# Nanobody variants against a Paracoccaceae regulator of ribonuclease activity B domain-containing protein

Target sequence: MDLKQQKAETEQVFREIQSMESLPEKACINFQFVTDEPKADWDGFTEAAEAAGYTVEWYEADDEDDEDCLEITTGPVVLTFENLWAEEEKLTLMAAIYGFIADGWGFFEEE

Starting nanobody, numbered sequentially along the chain: EVKLVESGGGLVQPGGSLRLSCAASGFLSFIGRMAWYRQTPGKQRDLVADIDIFGNTNYGDSVKGRFTISRDNTKNTVYLQMNSLKPEDTAVYYCTANRFYRRSGRGRGASWGQGTQVTVSS

Co-folded model of the target and the binder:
Amino acid sequence: MDLKQQKAETEQVFREIQSMESLPEKACINFQFVTDEPKADWDGFTEAAEAAGYTVEWYEADDEDDEDCLEITTGPVVLTFENLWAEEEKLTLMAAIYGFIADGWGFFEEE
Amino acid sequence: EVKLVESGGGLVQPGGSLRLSCAASGFLSFIGRMAWYRQTPGKQRDLVADIDIFGNTNYGDSVKGRFTISRDNTKNTVYLQMNSLKPEDTAVYYCTANRFYRRSGRGRGASWGQGTQVTVSS
């Protein structure tokens, strides 16, 4: 999926969520990355993301419907589409260097 | 953490109907795709139906036309209307909810309920 199409999809989803509920002013954004390449560099992507200030977690698939994934979480940001996409674009380009594909995202408030 | 509580299961005669409910609770800003799965002893879990935030649905082939999934986003609740029940629908039914938007569908991030028994028997 190219970045223009990815941006349009993210905006459509974000606007739909925005229309259905009140969003928090600030949130941490969690991004998920997957790979089907045997040569994907899990350690390299982790190191690059941590060096850029993100929190990284590896998740092993629990069942046949799931995939191993690498989750990357921002610190708190002002939750706008523009900020979401800025983070998503940055991480998508980084992920590609290490053989990963952007899969999804969510957000949550810190308590 | 999302907590899921299923209800509405029970014993029903062939041809009967049941309505399952699943309420998601816990503090979350977003609940994405929700689904129902079922499992019979000795078999893997099967997708029964799922529904995304836009209301788009998918159904397993064996329940298509007989079951209807719906959701109430104001209550964070998903429903499964089960009509024309058959003995082969006997199973534990599990609710799932994903707290992420996922391009790949139902994968990583789904929370699971503890299940509710549906038994279809004379």

Every structure and binding outcome here is a prediction, with no experimental measurement behind it.

## 1. R102Y

Q: Is R102Y in the nanobody bad news for binding?

A: No, good news: predicted binding rises, and this design becomes the reference, the one that later changes build on. In CDR3, Tyr102 keeps arginine's hydrogen bond and packing with target Gln32 but gives up a salt bridge to target Asp103. A ring with a hydroxyl may suit this spot better than a flexible charged chain.

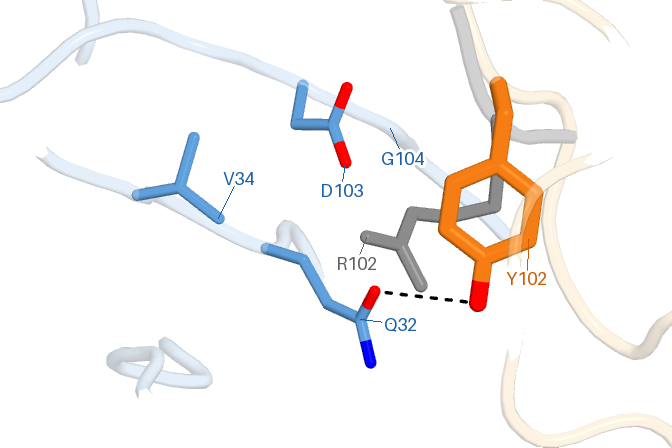
R102Y, with the old side chain in gray, the new one in orange and target Gln32, Val34, Asp103 and Gly104 in blue. The close-ups each come from a single predicted structure, whose polar contacts are dashed; the description keeps to bonds found in a majority of the models.

## 2. Y101D

Q: Is there any binding benefit from Y101D?

A: None. It is a severe predicted liability. Tyr101 in CDR3 rests against target Val13 and Trp105 and pairs with the latter's backbone. With aspartate, the nanobody cannot be placed reliably, perhaps because a short, charged group suits those nonpolar neighbors poorly.

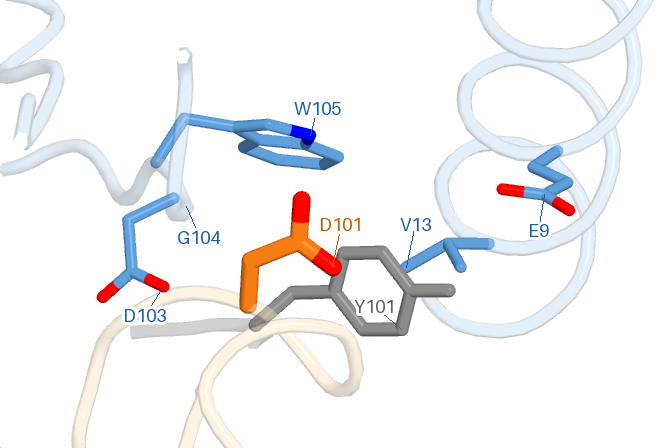
Y101D beside target Glu9, Val13 and Trp105.

## 3. F54L and R106S

Q: Do F54L and R106S reduce binding to the target?

A: No, they increase predicted binding, and both join the reference. Leu54 in CDR2 covers the same target helix residues as phenylalanine: Gln12, Val13 and Glu16. In CDR3, Ser106 grazes target Asp66 and Asp103, where arginine has no stable partner. Nanobody Ile53 also gains packing against target Met20, and framework Asn73 a hydrogen bond to target Glu16. Neither change can be credited alone.

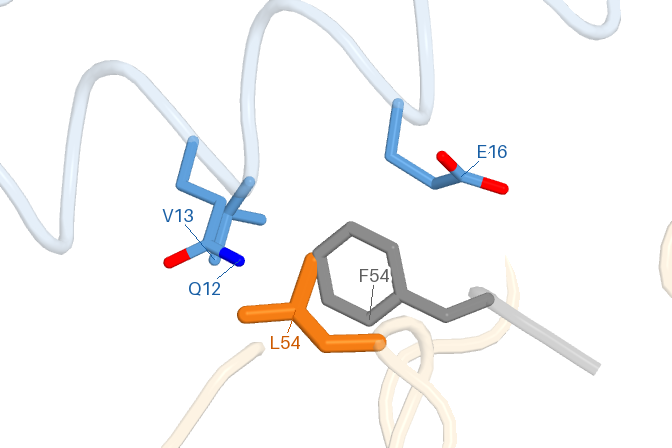
F54L beside target Gln12, Val13 and Glu16.

## 4. F30I and Y102D

Q: Do F30I and Y102D strengthen the nanobody's hold?

A: No, modelled binding gets weaker. Phe30 in CDR1 nestles against target Ile17, Trp105, Gly106 and Phe107, while isoleucine finds no lasting contact. Asp102 loses tyrosine's hydrogen bond to target Gln32 and brings a negative charge near target Asp103. Lost packing and repulsion could both contribute.

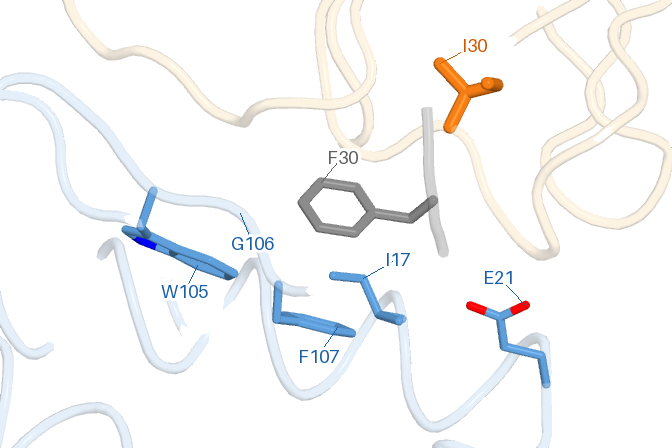
F30I near target Ile17, Trp105, Gly106 and Phe107.

## 5. G32F and Y102R

Q: In what direction, if any, do G32F and Y102R move binding?

A: Downward, by prediction. Phe32 in CDR1 reaches target Val13, Ile17 and Trp105, which glycine does not. Arg102 trades the hydrogen bond to target Gln32 for salt bridges to Glu71 and Asp103. However, nanobody Phe30, Ile53 and Arg108 each lose a contact, so the gains may come at the expense of the existing fit.

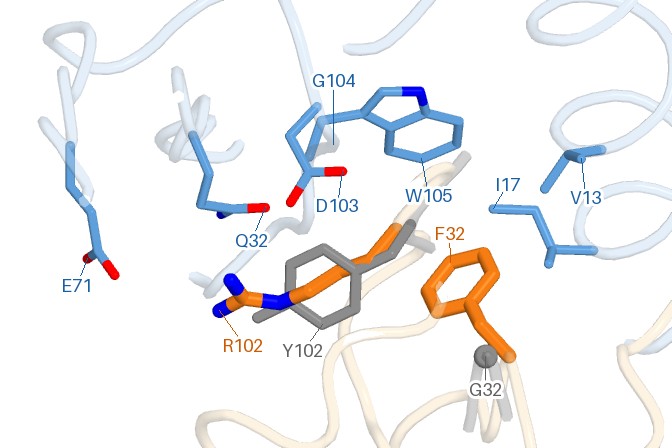
Y102R and G32F with target Val13, Ile17, Gln32, Glu71, Asp103 and Trp105.

## 6. F30A, F100M and R108Y

Q: Are F30A, F100M and R108Y bad news for binding?

A: Yes, predicted binding suffers badly. Ala30 gives up phenylalanine's contacts and meets only target Met20. In CDR3, Met100 retains packing against target Asn30, Trp105 and Gly106 and adds Gln32. Tyr108 stays against target Tyr59 and Cys69 but lacks arginine's hydrogen bond to Gln32 and salt bridge to Asp103. The three effects cannot be separated.

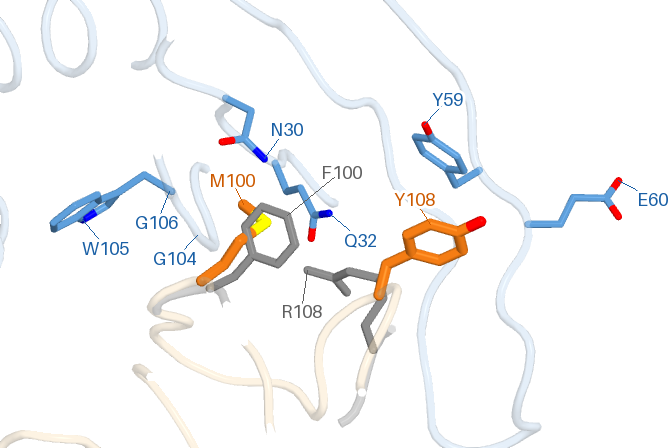
R108Y and F100M with target Asn30, Gln32, Tyr59 and Trp105.

## 7. F30N, F100Y and R108Q

Q: Does any binding benefit come from F30N, F100Y and R108Q?

A: None. Together they are a large computed liability. Asn30 replaces broad aromatic packing with a hydrogen bond to the backbone of target Phe107. Tyr100 preserves phenylalanine's contacts, but Gln108 keeps only target Tyr59, and nanobody Tyr102 loses its hydrogen bond to target Gln32. The losses at positions 30 and 108 are plausible causes.

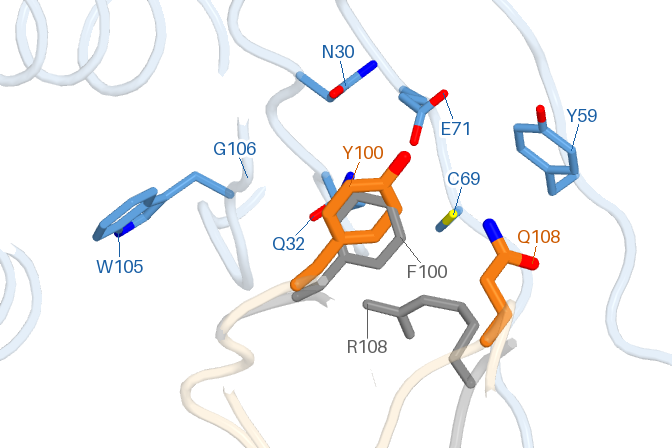
R108Q and F100Y with target Asn30, Gln32, Tyr59 and Trp105.

## 8. R103N

Q: Does R103N reduce binding to the target?

A: Yes, it sharply reduces predicted binding. Arg103 in CDR3 forms salt bridges with target Glu9 and Glu88, hydrogen bonds to Thr10 and pairs with the backbone of target Asp103. Asparagine merely brushes target Ala102 and Asp103. It is probably too short to reach the polar partners.

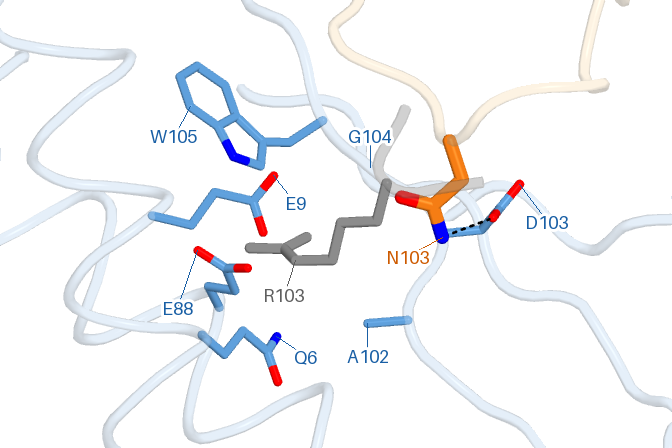
R103N near target Glu9, Glu88, Ala102 and Asp103.

## 9. F30E and F100S

Q: Do F30E and F100S tighten the nanobody's grip?

A: No, modelled binding gets much weaker. Glu30 holds none of phenylalanine's contacts. Ser100 hydrogen bonds to target Asn30 and Gln32 but no longer covers Trp105 and Gly106. Removing both rings likely exposes nonpolar target surface, and the new polar bonds do not appear to compensate.

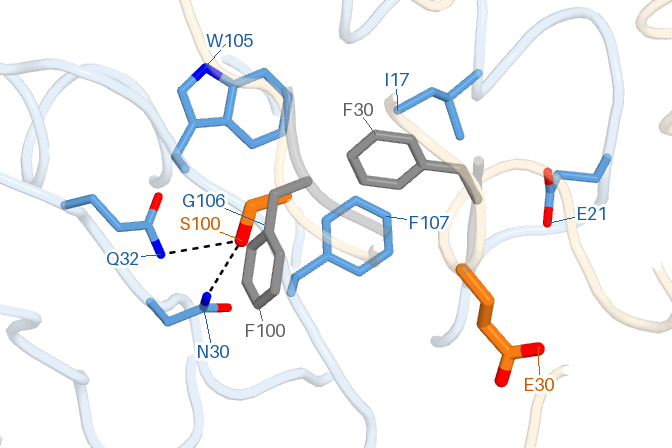
F100S and F30E with target Ile17, Asn30, Gln32, Trp105 and Phe107.

## 10. S106V and G109F

Q: Which way, if any, do S106V and G109F move binding?

A: Downward, as computed. Both original CDR3 residues only skim the target. Val106 has no steady partner, while Phe109 gains packing against target Tyr59. These contacts do not explain the decline.

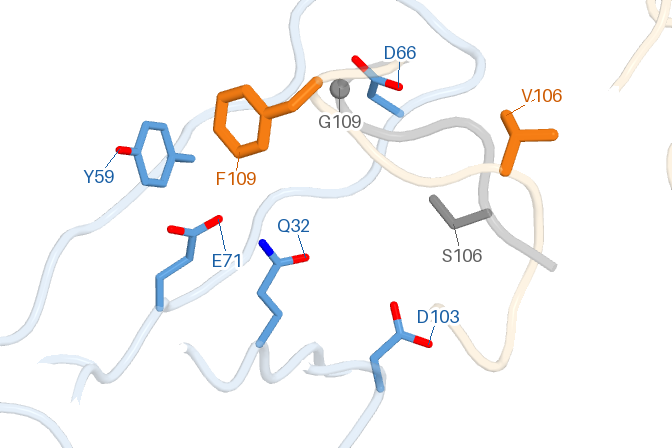
G109F and S106V near target Tyr59, Asp66 and Asp103.

## 11. Y101T and R103L

Q: Do Y101T and R103L spell trouble for binding?

A: Yes, predicted binding suffers greatly, and the nanobody shifts on the target. Thr101 keeps the backbone pairing with target Trp105 but loses Val13. Leu103 cannot replace arginine's salt bridges and only grazes target Asp103. Nanobody Arg108 also loses its polar links to target Gln32 and Asp103.

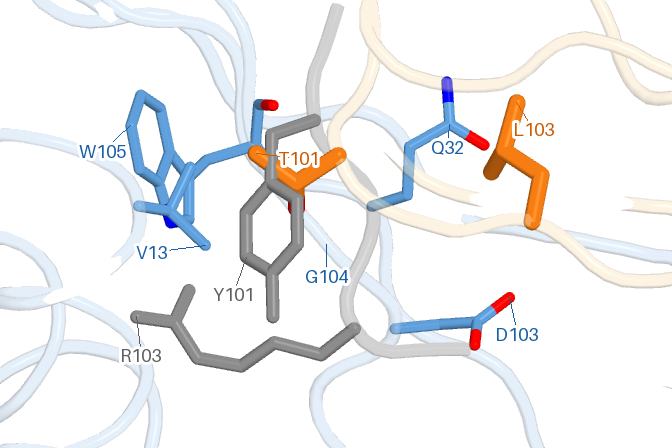
R103L and Y101T near target Val13, Asp103 and Trp105, with the old binder laid onto the new pose.

## 12. R99N, R103Y and G109R

Q: Is there any binding benefit from R99N, R103Y and G109R?

A: Yes, a predicted benefit, and all three CDR3 changes enter the reference. Asn99, like arginine, only brushes target Gly106. Tyr103 gives up arginine's salt bridges but keeps the backbone pairing, hydrogen bonds to target Thr10 and Glu88, and extends its packing to target Met1, Glu9, Ala102 and Gly104. Arg109 replaces glycine's faint contacts with packing against target Tyr59 and a salt bridge to Glu71. Either set of gains could account for the benefit.

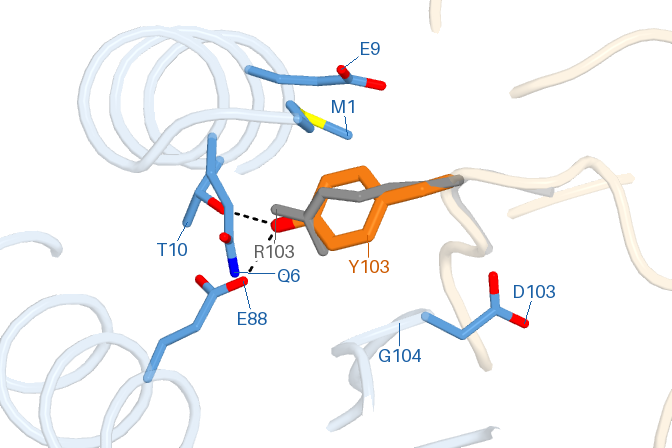
R103Y among target Met1, Gln6, Glu9, Thr10 and Glu88.

## 13. F30M, N99F and Y101V

Q: Do F30M, N99F and Y101V reduce binding?

A: Yes, computed binding falls steeply, and no dependable arrangement of the complex emerges. Asn99 has little contact to lose, whereas Phe30 covers the patch around target Ile17, and Tyr101 lies against target Val13 and hydrogen bonds to Glu9. Losing those two rings is a likely cause.

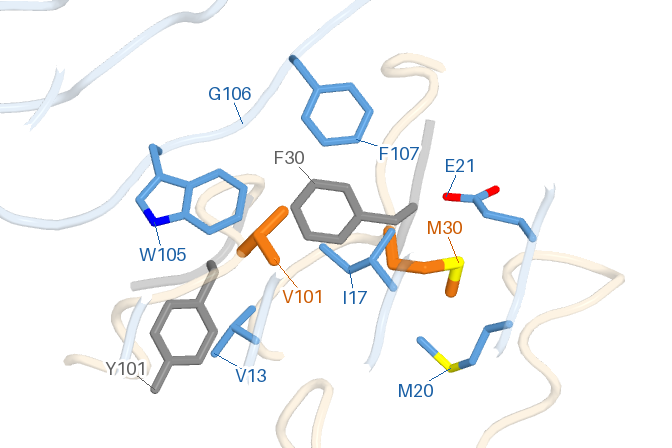
Y101V and F30M with target Val13, Ile17, Trp105 and Phe107.

## 14. Y102T, Y103R and R109N

Q: Do Y102T, Y103R and R109N strengthen the hold on the target?

A: No, predicted binding gets weaker. Thr102 leaves target Gln32 for a hydrogen bond to target Asp103. Arg103 restores salt bridges to target Glu9 and Glu88 but packs less widely, and Asn109 loses the bridge to target Glu71. Nanobody Phe100 also loses its packing, so the cost may be spread along CDR3.

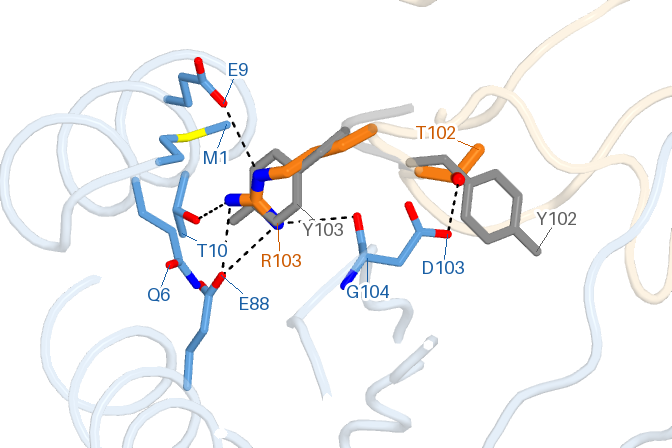
Y103R and Y102T with target Gln6, Glu9, Thr10, Glu88 and Asp103.

## 15. L54D, Y102W and R108W

Q: In what direction, if any, do L54D, Y102W and R108W move binding?

A: Far downward, by prediction. The complex is too uncertain to show new contacts. Asp54 may be poorly suited to leucine's place beside target Val13, and tryptophan may be too bulky for Tyr102's place beside target Gln32. Trp108 also lacks the charge for arginine's salt bridges to target Glu67 and Asp103.

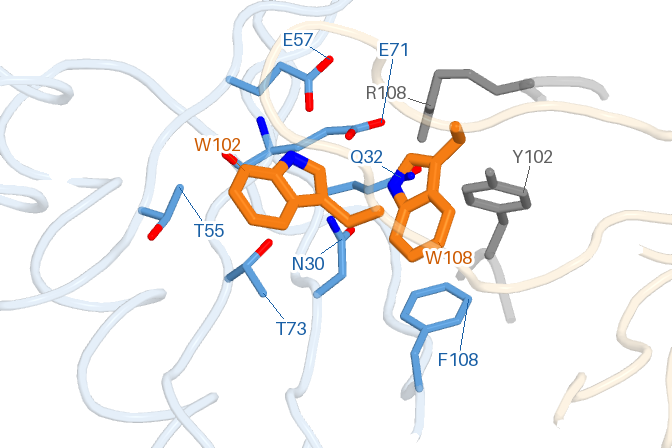
R108W and Y102W near target Asn30, Gln32, Glu57 and Glu71, with the variant laid onto the earlier design's pose.

## 16. S29G and Y101A

Q: Are S29G and Y101A bad news for binding?

A: Yes, modelled binding suffers. In CDR1, Gly29 loses serine's packing against target Phe107 and the hydrogen bond to its backbone. Ala101 preserves the backbone pairing with target Trp105 but no longer reaches Glu9 or Val13. Either lost side chain could matter.

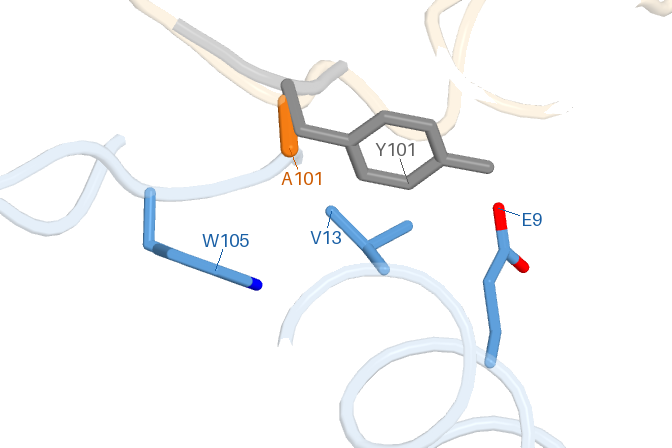
Y101A beside target Glu9, Val13 and Trp105.

## 17. R108I

Q: Does R108I bring any binding benefit?

A: None. It is a predicted liability. Ile108 rests against target Tyr59 and Glu67 but cannot make arginine's salt bridges to target Glu67 and Asp103 or its hydrogen bond to Gln32. This single change suggests that the acidic patch prefers a long, positive side chain.

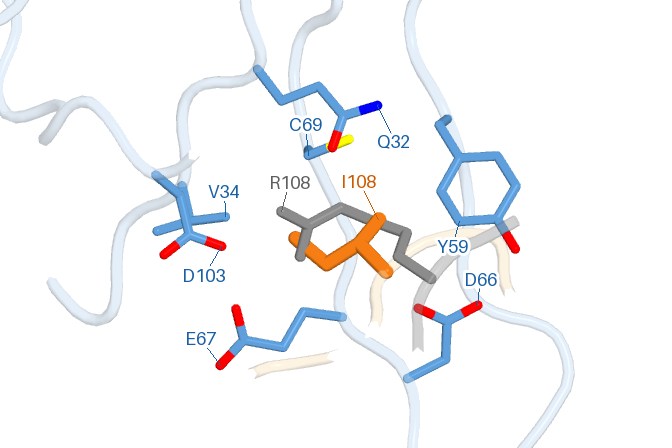
R108I among target Gln32, Tyr59, Glu67 and Asp103.

## What the target wants from a binder

Design 12 ranks best, with predicted binding far above the start and a confidently modelled interface. It carries F54L, R99N, R102Y, R103Y, R106S and G109R.

Final sequence: EVKLVESGGGLVQPGGSLRLSCAASGFLSFIGRMAWYRQTPGKQRDLVADIDILGNTNYGDSVKGRFTISRDNTKNTVYLQMNSLKPEDTAVYYCTANNFYYYSGSGRRASWGQGTQVTVSS

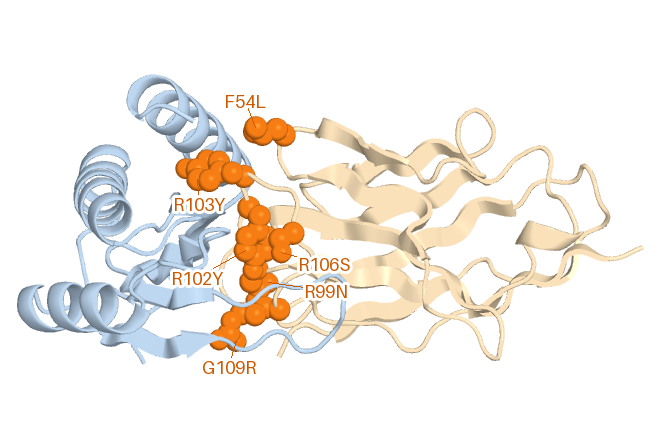
The whole final complex, with the target in pale blue, the nanobody in pale orange and the side chains that differ from the start as orange spheres.

The predictions favor an aromatic run in CDR3. Phe100 covers target Asn30, Trp105 and Gly106, Tyr101 meets the target helix at Glu9 and Val13, and Tyr102 hydrogen bonds to target Gln32. Position 103 does best with a long side chain whose polar tip reaches target Thr10 and Glu88. Arginine serves, and tyrosine appears in the best design, though it is never tested alone. Backbone hydrogen bonds to target Trp105 and Asp103 hold this run in place.

Around it, the predictions favor Phe30 against the target's Ile17 and Trp105 patch, nonpolar Ile53 and Leu54 along the target helix, and positive Arg108 and Arg109 facing target Glu67, Glu71 and Asp103.

They disfavor shortening nanobody residue 103, removing the charge at 108 and putting aspartate at 101. Designs that replace Phe30 or put aspartate at 54 or 102 also rank lower, although always alongside other changes. Extra bulk is no guarantee either: designs with phenylalanine at nanobody position 32 or 109 gain packing there yet lose predicted binding.